# Designing a Minibinder against a Bacterial Methyltransferase Domain

The target is a methyltransferase domain-containing protein from bacteria.

Target sequence: MPASDASILLRLLRGQPRRGSHAQRLQAFYAPQAAAYDSFRERLLHGRRELIAMLDPVAGERIVELGAGTGRNLLFFGDRLAALEQATLVDLCPALLERARERTAKMPNVDVIEDDASRWRPSQPVDCVYLSYALTMIPDWRAAIDNAIAMLRPGGRLGVVDFYVSAARPEAGLVRHGPLTRWFWPRWFGHDGVHPNPEHLALLRARLPDHRLIETRAPVPYLPGLRMPCYRFVGRVGGVRSTPA

Starting binder: MTEKERILFALAFARLEETGNPEPFIELVEFGIISKEEFKELYDYAKENGLDIAEEMKKFYDKKFNQ

Computed backbone of the complex, before any changes:
């Protein structure tokens, strides 16, 4: 959406318009932008490619995506996907997984599993587990985090990218968000069933003290001046060489 | 809430956060995009957190809706 469109909307929102004519102009203005809004939702999910880069998958590894939806994050692996020993996509929603199976039909090293992210376990430990914009949609997110860690081999890593809103008084080293940010974003995302929760990052840090964390504020498409809090986290479980006998 | 209404909601929030001006939120209530109950929740939250905007929110709301 061009910058002038956002400026026009802000002027109308400042409360100077005649009621009927301004509402009609707003509706007419957005009607031809329906396709742009679909792109808006996809562009809102910042950091997905960067999470895969941080995870740095290598040939021969086994990886799991929990809450994989339609499997679109596999695109960020590029040529590395075929070199993996196995990639497993786990989700509860049959309709989303139908699309995931279509996407992966020609990928012999990809499995698509209809199961609960908080309970499903692979037949053997894996090198990497990640959740990409999934934790904020999982009701039993504590169990999902603990389950993800439990399926990792020693020295394996857990990656998470997601929306984030801080506690009022977050742990030292975490970004503190103001009261209005803490009020607004949960409500705005809640309309999509997405629930940013400061406890997600707190638990990840507590469970995986050996980690990298990048908190950021990403631009929101078509809404200049508004920045969305999100993070990328990669934590590593203890390895065989970390505590030799 | 429709996708267009969510964009307007985000714009009203950006204005409130940037300038402290509650008028865009009040416009959303008038247009039916945000309910009076939802606006009251924000007002109560602003009061509970000691935010200076709470007085302006009540003032502009009463001027628009309650005389």
């Amino acid at each position: 959406m061009p910058a002038s469109d956002a400026s026009i909307l802000l002027r109308l929102l400042r409360g100077q318009p005649r009621r009927g004519s301004h509402a009609q102009r707003l509706q007419a203005f957005y009607a031809p932008q329906a396709a742009a809004y679909d792109s808006f939702r996809e562009r809102l999910l910042h950091g997905r490619r960067e999470l895969i880069a941080m995870l740095d998958p290598v040939a021969g590894e086994r990886i799991v995506e929990l809450g994989a939806g339609t499997g679109r994050n596999l695109l960020f692996f590029g040529d590395r996907l075929a070199a993996l020993e196995q990639a497993t996509l786990v989700d509860l929603c049959p309709a989303l997984l139908e699309r995931a199976r279509e996407r992966t039909a020609k990928m012999p090293n990809v499995d698509v599993i209809e199961d609960d992210a908080s309970r499903w376990r692979p037949s053997q430990p894996v090198d990497c587990v990640y959740l990409s914009y999934a934790l904020t949609m999982i009701p039993d997110w504590r169990a999902a985090i603990d389950n993800a860690i439990a399926m990792l081999r020693p020295g394996g890593r857990l990656g998470v990218v997601d929306f984030y809103v801080s506690a009022a008084r977050p742990e030292a080293g975490l970004v503190r968000h103001g009261p209005l940010t803490r009020w607004f974003w949960p409500r705005w995302f809640g309309h999509d069933g997405v629930h940013p929760n400061p406890e997600h990052l707190a638990l990840l840090r507590a469970r995986l003290p050996d980690h990298r964390l990048i908190e950021t504020r990403a631009p929101v498409p078509y809404l200049p001046g508004l920045r969305m809090p999100c993070y990328r986290f990669v934590g590593r479980v203890g390895g065989v060489r970390s505590t030799p006998a | 809430m429709t996708e267009k209404e969510r964009i307007l909601f985000a714009l009203a929030f950006a204005r409130l956060e940037e300038t402290g001006n509650p008028e865009p939120f009040i416009e959303l209530v008038e247009f039916g995009i945000i309910s009076k109950e939802e606006f009251k929740e924000l007002y109560d939250y602003a009061k509970e957190n000691g935010l200076d905007i709470a007085e302006e929110m009540k003032k502009f709301y009463d001027k628009k809706f309650n005389q």

Every structure and every effect on binding described here was computed, not measured, and would need experiments to confirm it.

## A10R

The first mutation, A10R, replaced a small alanine in the binder's first helix with arginine, which is long and positively charged. In the starting design, which was also the first working design, Ala10 packed against the target's Trp188.

The variant was predicted to impair binding severely, and the working design stayed as it was. The model found no reliable placement for the altered binder, so Arg10 had no contacts that could be trusted. A likely reason is that a charged side chain was poorly suited to a spot beside a large aromatic ring.

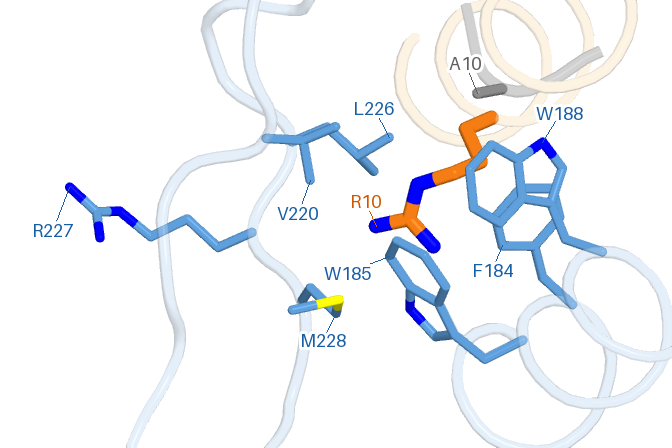
Close-up of A10R laid onto the earlier design's pose, with the old side chain in gray, the new one in orange and target residues including Phe184, Trp185 and Trp188 in blue. Only one of the repeated predictions is pictured each time, with dashes for its possible hydrogen bonds; the text counts only contacts that most of the models share.

## L28Y

Leu28 sits in the binder's second helix and had no steady contact with the target. L28Y exchanged its aliphatic side chain for a larger aromatic one carrying a hydroxyl group.

By the score, this variant was far inferior to the working design, which was kept. Its pose was too uncertain to interpret, and the original contacts offered no explanation. Leu28 may have mattered to the binder's own packing, which a bulkier side chain could disturb.

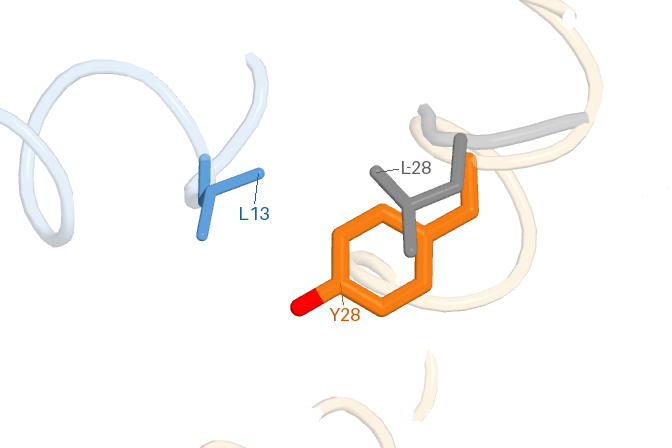
Close-up of L28Y laid onto the earlier design's pose, with the target's Leu13.

## L16Y

L16Y made the same kind of exchange in the first helix. Leu16, too, had no steady contact with the target in the working design.

The variant ranked far lower and was set aside. Once again the model could not place the complex with confidence. The added bulk and the polar hydroxyl are both possible causes, but this mutation alone could not separate them.

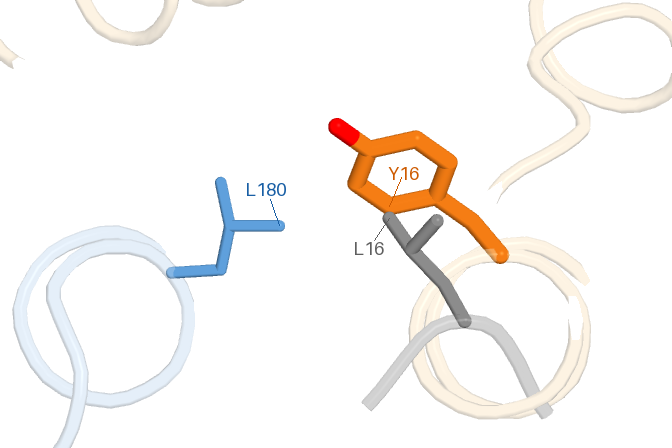
Close-up of L16Y, with the target's Leu180.

## E27Q

Glu27, in the second helix, had no steady target contact in the starting design. E27Q kept the side chain's approximate size but removed its negative charge.

Affinity was expected to be greatly reduced, so glutamate stayed. No dependable pose emerged, and the contacts of the working design did not account for the result. Because the two side chains are so similar in size, the lost charge is the natural suspect.

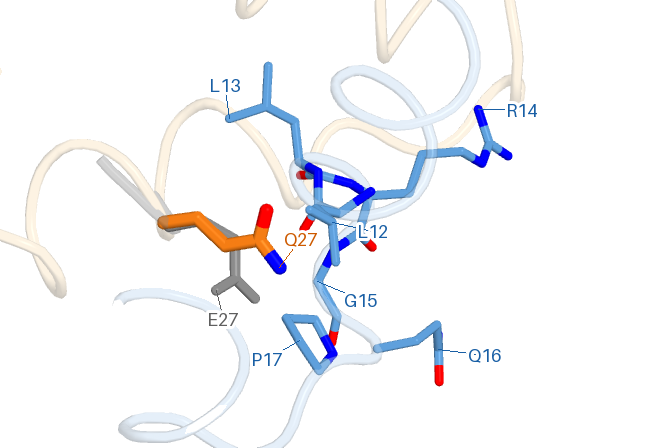
Close-up of E27Q laid onto the earlier design's pose, with target residues from Leu12 to Pro17.

## L16A

The next variant returned to position 16, this time with a smaller side chain. L16A kept the site nonpolar but removed most of leucine's bulk, again at a position with no steady target contact.

This variant also ranked far below the working design, which did not change. Its interface could not be modelled with confidence. Taken with L16Y, the result suggests that the site was sensitive to size in both directions, perhaps because Leu16 helped to pack the binder itself.

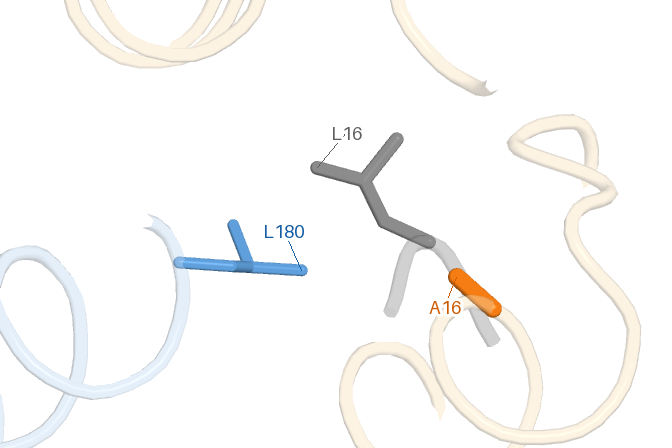
Close-up of L16A, with the target's Leu180.

## L51N

Leu51 lies in the loop before the binder's fourth helix, where it packed against the target's Pro179 and Leu180. L51N replaced it with a shorter, polar side chain.

The mutation was predicted to impair binding by a wide margin, and leucine was retained. No trustworthy contacts could be assigned to Asn51. The probable cause is that an amide was a poor substitute for a nonpolar side chain between two nonpolar neighbors.

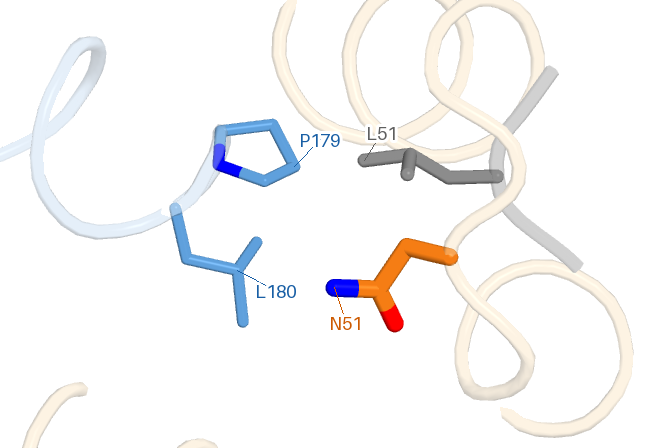
Close-up of L51N, with the target's Pro179 and Leu180.

## L28I

L28I was a much gentler change than L28Y. Leucine and isoleucine are isomers, equally nonpolar, and differ only in where the side chain branches. Leu28 still had no steady contact with the target.

Even so, the variant was far inferior by the score, and the working design stood. The pose was again unreliable, and the contacts did not explain so large an effect. Since both replacements at this position fared badly, the shape of leucine may have mattered here, and not just its hydrophobicity.

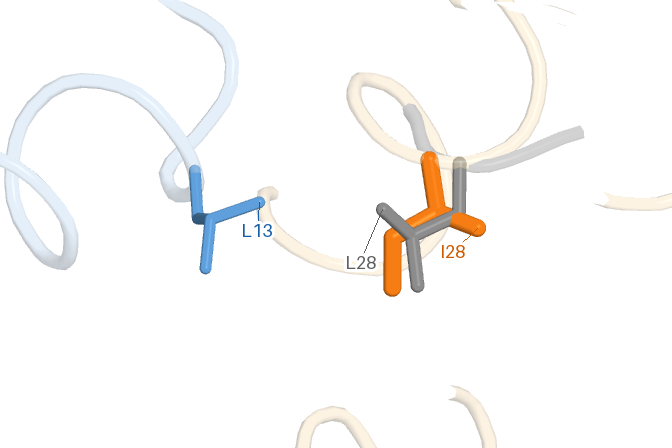
Close-up of L28I laid onto the earlier design's pose, with the target's Leu13.

## E17D

Glu17, in the first helix, formed a hydrogen bond with the target's Thr181. E17D preserved the negative charge but shortened the side chain by one carbon.

Affinity was expected to fall sharply, and the mutation was not carried forward. The model gave no firm placement, so the fate of the hydrogen bond could not be read. The shorter reach of aspartate is a plausible reason, since the charge was unchanged.

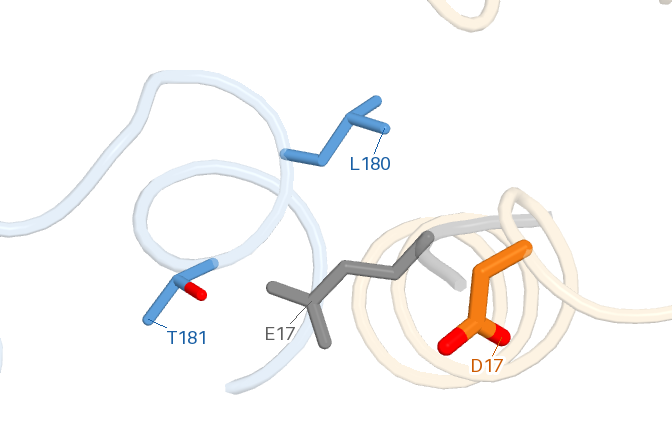
Close-up of E17D laid onto the earlier design's pose, with the target's Leu180 and Thr181.

## F13W

Phe13, in the middle of the first helix, packed against Leu180, Phe184 and Leu226 of the target. F13W kept an aromatic side chain there but made it larger.

The variant ranked far lower than the working design, which remained in place. No confident interface was produced for Trp13. One inference is that the nonpolar site that held phenylalanine had little room for a bigger ring system.

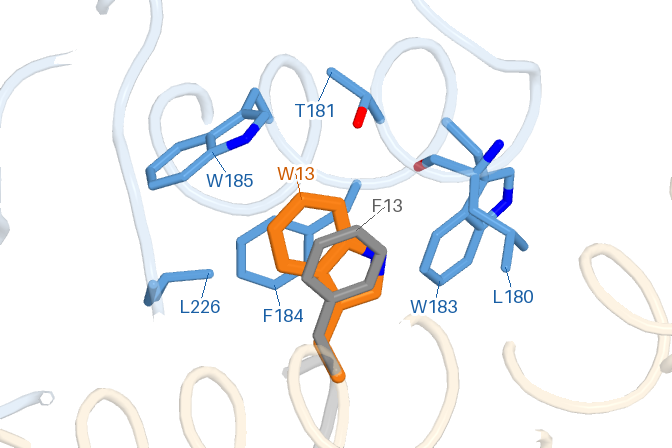
Close-up of F13W laid onto the earlier design's pose, with target residues including Leu180, Phe184 and Leu226.

## I7F

Ile7, near the start of the first helix, packed against the target's Tyr30 and Tyr37. I7F replaced its branched aliphatic side chain with a larger aromatic one.

This mutation was predicted to improve binding, and the variant became the new working design. The binder shifted on the target, and Phe7 now packed against Leu9 and Leu223 in place of the two tyrosines. The larger nonpolar surface probably suited these leucines, although the shift in pose makes it hard to credit that contact alone.

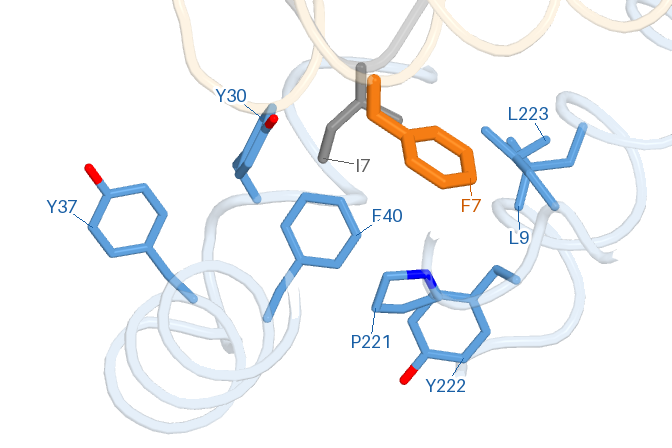
Close-up of I7F, with target residues including Leu9, Tyr30, Tyr37 and Leu223.

## E38T

With Phe7 in place, the next variant altered the third helix. Glu38 made only marginal contact with the target's Trp183. E38T removed the negative charge and introduced a smaller side chain with a methyl and a hydroxyl group.

By the score, the two designs were practically level, so the working design was left unchanged. Thr38 did pack more steadily against Trp183. That modest gain, at what may be the margin of the interface, was apparently too small to matter.

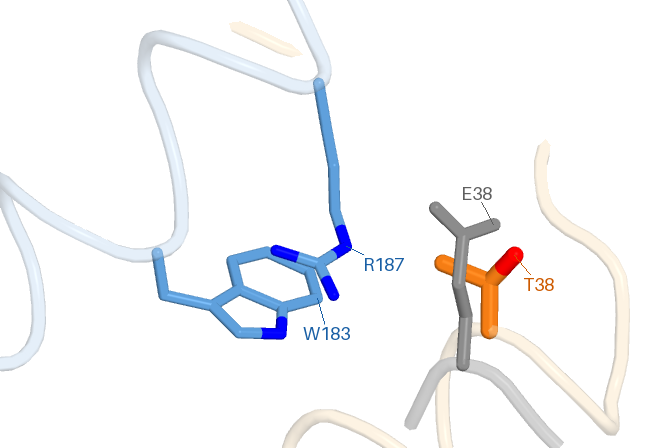
Close-up of E38T, with the target's Trp183 and Arg187.

## N49R

Asn49, also in the third helix, packed against the target's Pro179. N49R put a longer, positively charged side chain in its place.

The variant was expected to reduce affinity, and asparagine was kept. The pose shifted, and Arg49 kept only a slight contact with Pro179. Elsewhere, the binder's Phe9 gained packing on the target's His191, while the binder's Arg15 packed on Gln16 and hydrogen-bonded to the backbone of Gly15. These gains evidently did not compensate, perhaps because the larger charged group fitted poorly beside proline.

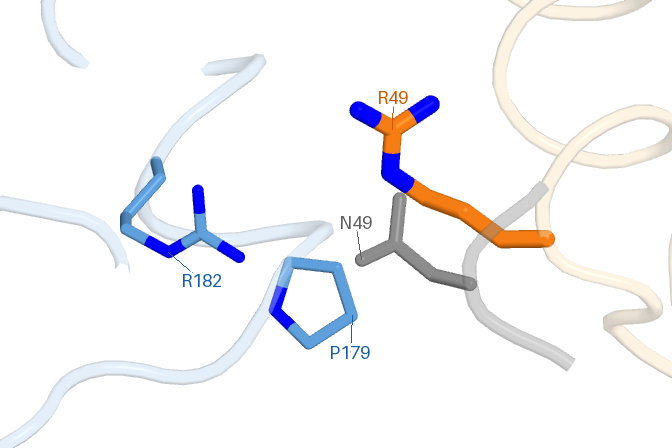
Close-up of N49R, with the target's Pro179 and Arg182.

## F9W

Phe9, in the first helix, packed against Trp183, Phe184, Arg187 and Trp188 of the target. F9W enlarged the aromatic side chain.

This variant was inferior by the score, and the working design still carried Phe9. After another shift in pose, Trp9 kept its packing on Phe184, Arg187 and Trp188 and gained His191, but lost Trp183. The count of neighbors was therefore no guide to the result. The extra bulk may have forced a less favorable arrangement.

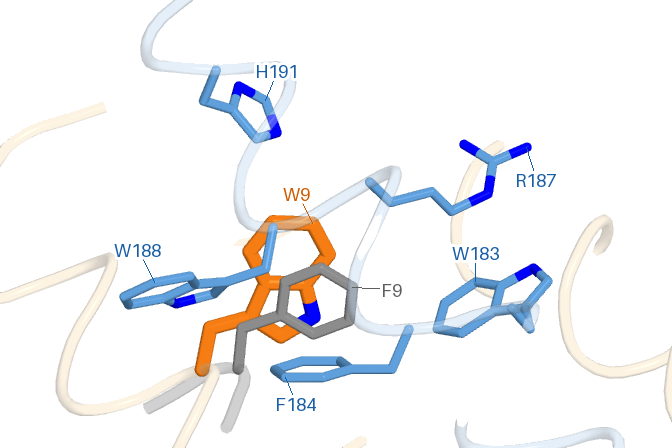
Close-up of F9W, with the target's Trp183, Phe184, Arg187, Trp188 and His191.

## I34M

Ile34 lies in the loop between the second and third helices and had no steady contact with the target. I34M exchanged it for methionine, which is also nonpolar but longer and unbranched.

The variant ranked higher and became the working design, now carrying both I7F and I34M. Met34 packed against Trp183, which its longer, more flexible side chain probably helped it to reach. Other contacts appeared as well: the binder's Lys4 with Asp5, Phe7 with Tyr30, and a hydrogen bond from Arg15 to the backbone of the target's Arg14. The improvement cannot be assigned to the methionine contact alone.

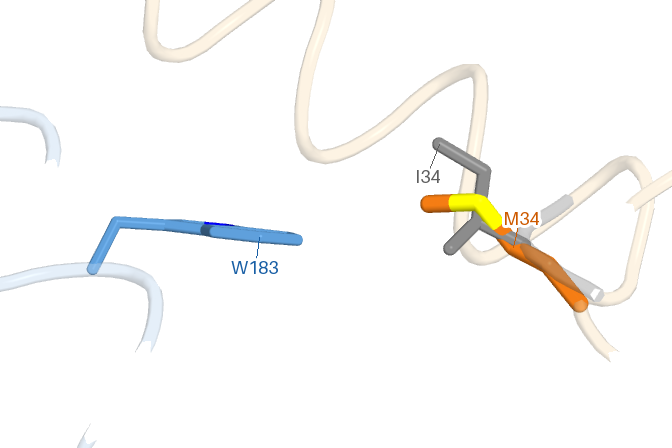
Close-up of I34M, with the target's Trp183.

## F13L

Position 13 was then tested with a smaller side chain. Phe13 still packed against Leu180, Phe184 and Leu226, and F13L kept the site nonpolar while removing the aromatic ring.

The mutation was predicted to impair binding severely, so phenylalanine stayed. Leu13 still met Phe184 and Leu226 but lost Leu180. Packing by the binder's Phe7 on Tyr30 and by its Phe25 on Trp183 also disappeared. Leucine probably filled the site less completely. With F13W also far worse, phenylalanine was the best of the three sizes tried.

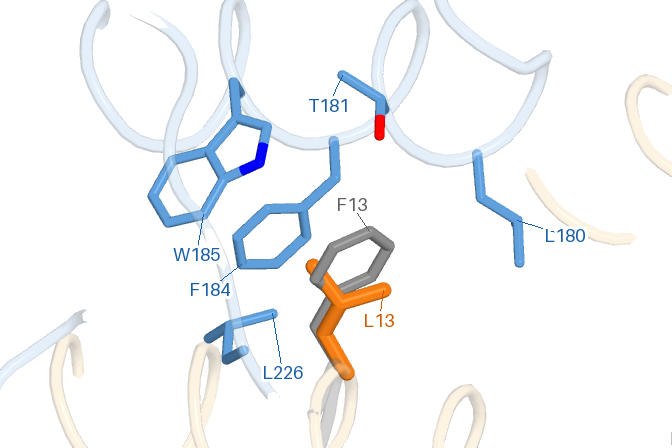
Close-up of F13L, with target residues including Leu180, Phe184 and Leu226.

## L51K

L51K tested a long, positively charged side chain at the loop position where Leu51 packed against Pro179 and Leu180.

Affinity was expected to drop greatly, and the working design was retained. Lys51 had no steady contact with the target, and packing was also lost between the binder's Glu3 and Arg41, and between its Phe7 and both Tyr30 and Phe40. As with L51N, the likeliest explanation is that a polar side chain could not replace leucine's nonpolar packing.

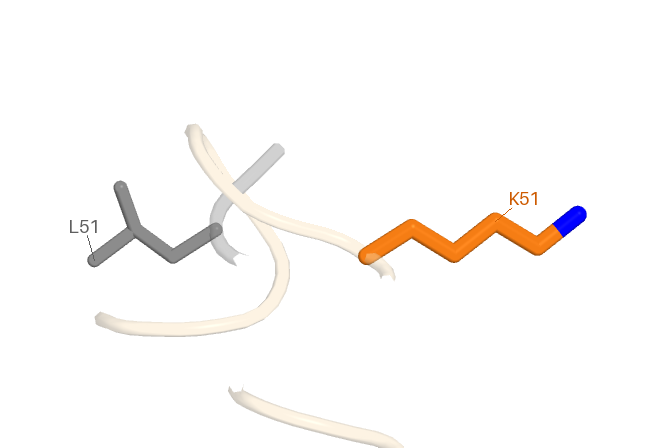
Close-up of L51K, with the old binder laid onto the new pose and no target residue near enough to be drawn.

## F31S

Phe31, in the second helix, packed against the target's Ile8 and Arg11. F31S replaced the large aromatic ring with a small, polar side chain.

The score showed no meaningful difference, and the working design kept Phe31. Ser31 still touched Ile8 but no longer Arg11. The binder's Leu8 gained packing on Leu9, while Arg15 lost its contacts with Leu13 and Glu27 lost a salt bridge with Arg14. The contacts do not clearly explain why so large a change in side chain cost so little.

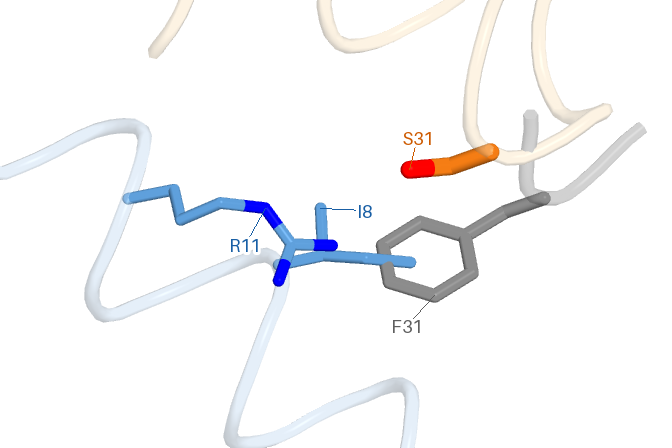
Close-up of F31S, with the target's Ile8 and Arg11.

## A10L

The last variant revisited position 10, where Ala10 packed against Trp188. A10L introduced a larger side chain that, unlike arginine, is nonpolar.

The mutation was predicted to improve binding and was carried forward. Leu10 packed against Phe40, Phe184, Trp185, Trp188 and Leu223, and the binder's Phe13 gained contact with Trp185. Some packing was lost: Glu3 with Arg41, Phe7 with Tyr30, and Leu11 with Leu223. The likely benefit came from placing more nonpolar surface among aromatic neighbors. The contrast with A10R suggests that the site accepted size but not charge.

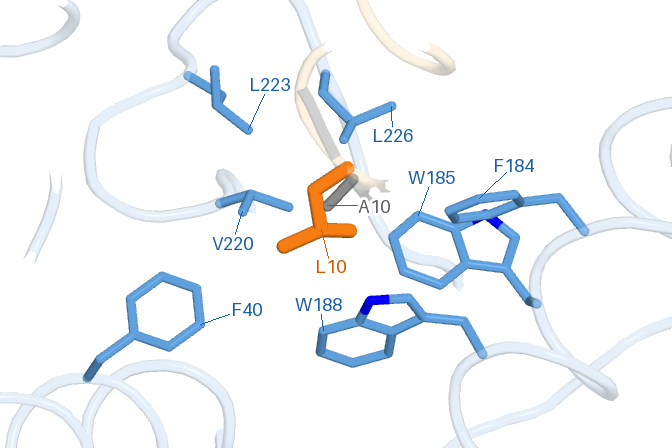
Close-up of A10L, with target residues including Phe40, Phe184, Trp185, Trp188 and Leu223.

## The Final Design

The best design overall carried I7F, I34M and A10L, and it ranked far above the starting binder.

Final binder: MTEKERFLFLLAFARLEETGNPEPFIELVEFGIMSKEEFKELYDYAKENGLDIAEEMKKFYDKKFNQ

In its confidently modelled interface, Phe7 packed against Ala31, Pro32, Phe40, Tyr222 and Leu223 of the target, and Leu10 kept its aromatic surroundings. Met34 no longer appeared among the steady contacts, so its packing on Trp183 may not be what made it useful.

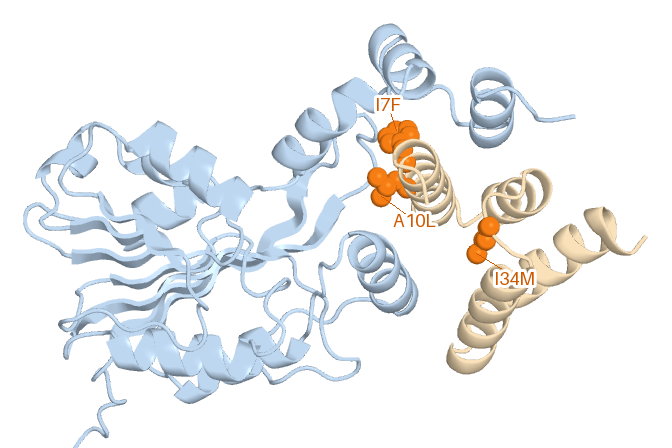
The whole final complex, with the target in pale blue, the binder in pale orange and the side chains that differ from the start as orange spheres.

## What This Target Wants from a Binder

The predictions favor a first helix with a nonpolar face set against the target's aromatic and leucine-rich surface. Position 7 favored phenylalanine over isoleucine, and position 10 favored leucine over alanine, with arginine far worse. Phenylalanine was preferred at position 13 over both leucine and tryptophan, and at position 9 over tryptophan. Hydrophobicity alone was not enough, because size mattered too.

Leucine was favored at position 51, beside Pro179 and Leu180, where asparagine and lysine both fared badly. At position 49, asparagine was preferred to arginine. Leucine was also favored at positions 16 and 28, even though neither had steady target contacts in the starting design. Such residues should not be treated as free to change, although the reason for their sensitivity remains uncertain.

Charge appeared useful in particular places. Glutamate was favored at position 17 over aspartate and at position 27 over glutamine. In the final model, Glu27 formed salt bridges with the target's Arg11 and Arg14, Glu3 with Arg41, and Arg6 with Asp192. Positions 3 and 6 were not varied, so their importance is inferred from contacts alone.

Positions 31 and 38 tolerated the single changes tried there. Methionine at position 34 was favored over isoleucine, for reasons the final contacts leave open. Overall, the predictions advise against placing charge at position 10, polar side chains at position 51, or a larger ring at positions 9 and 13.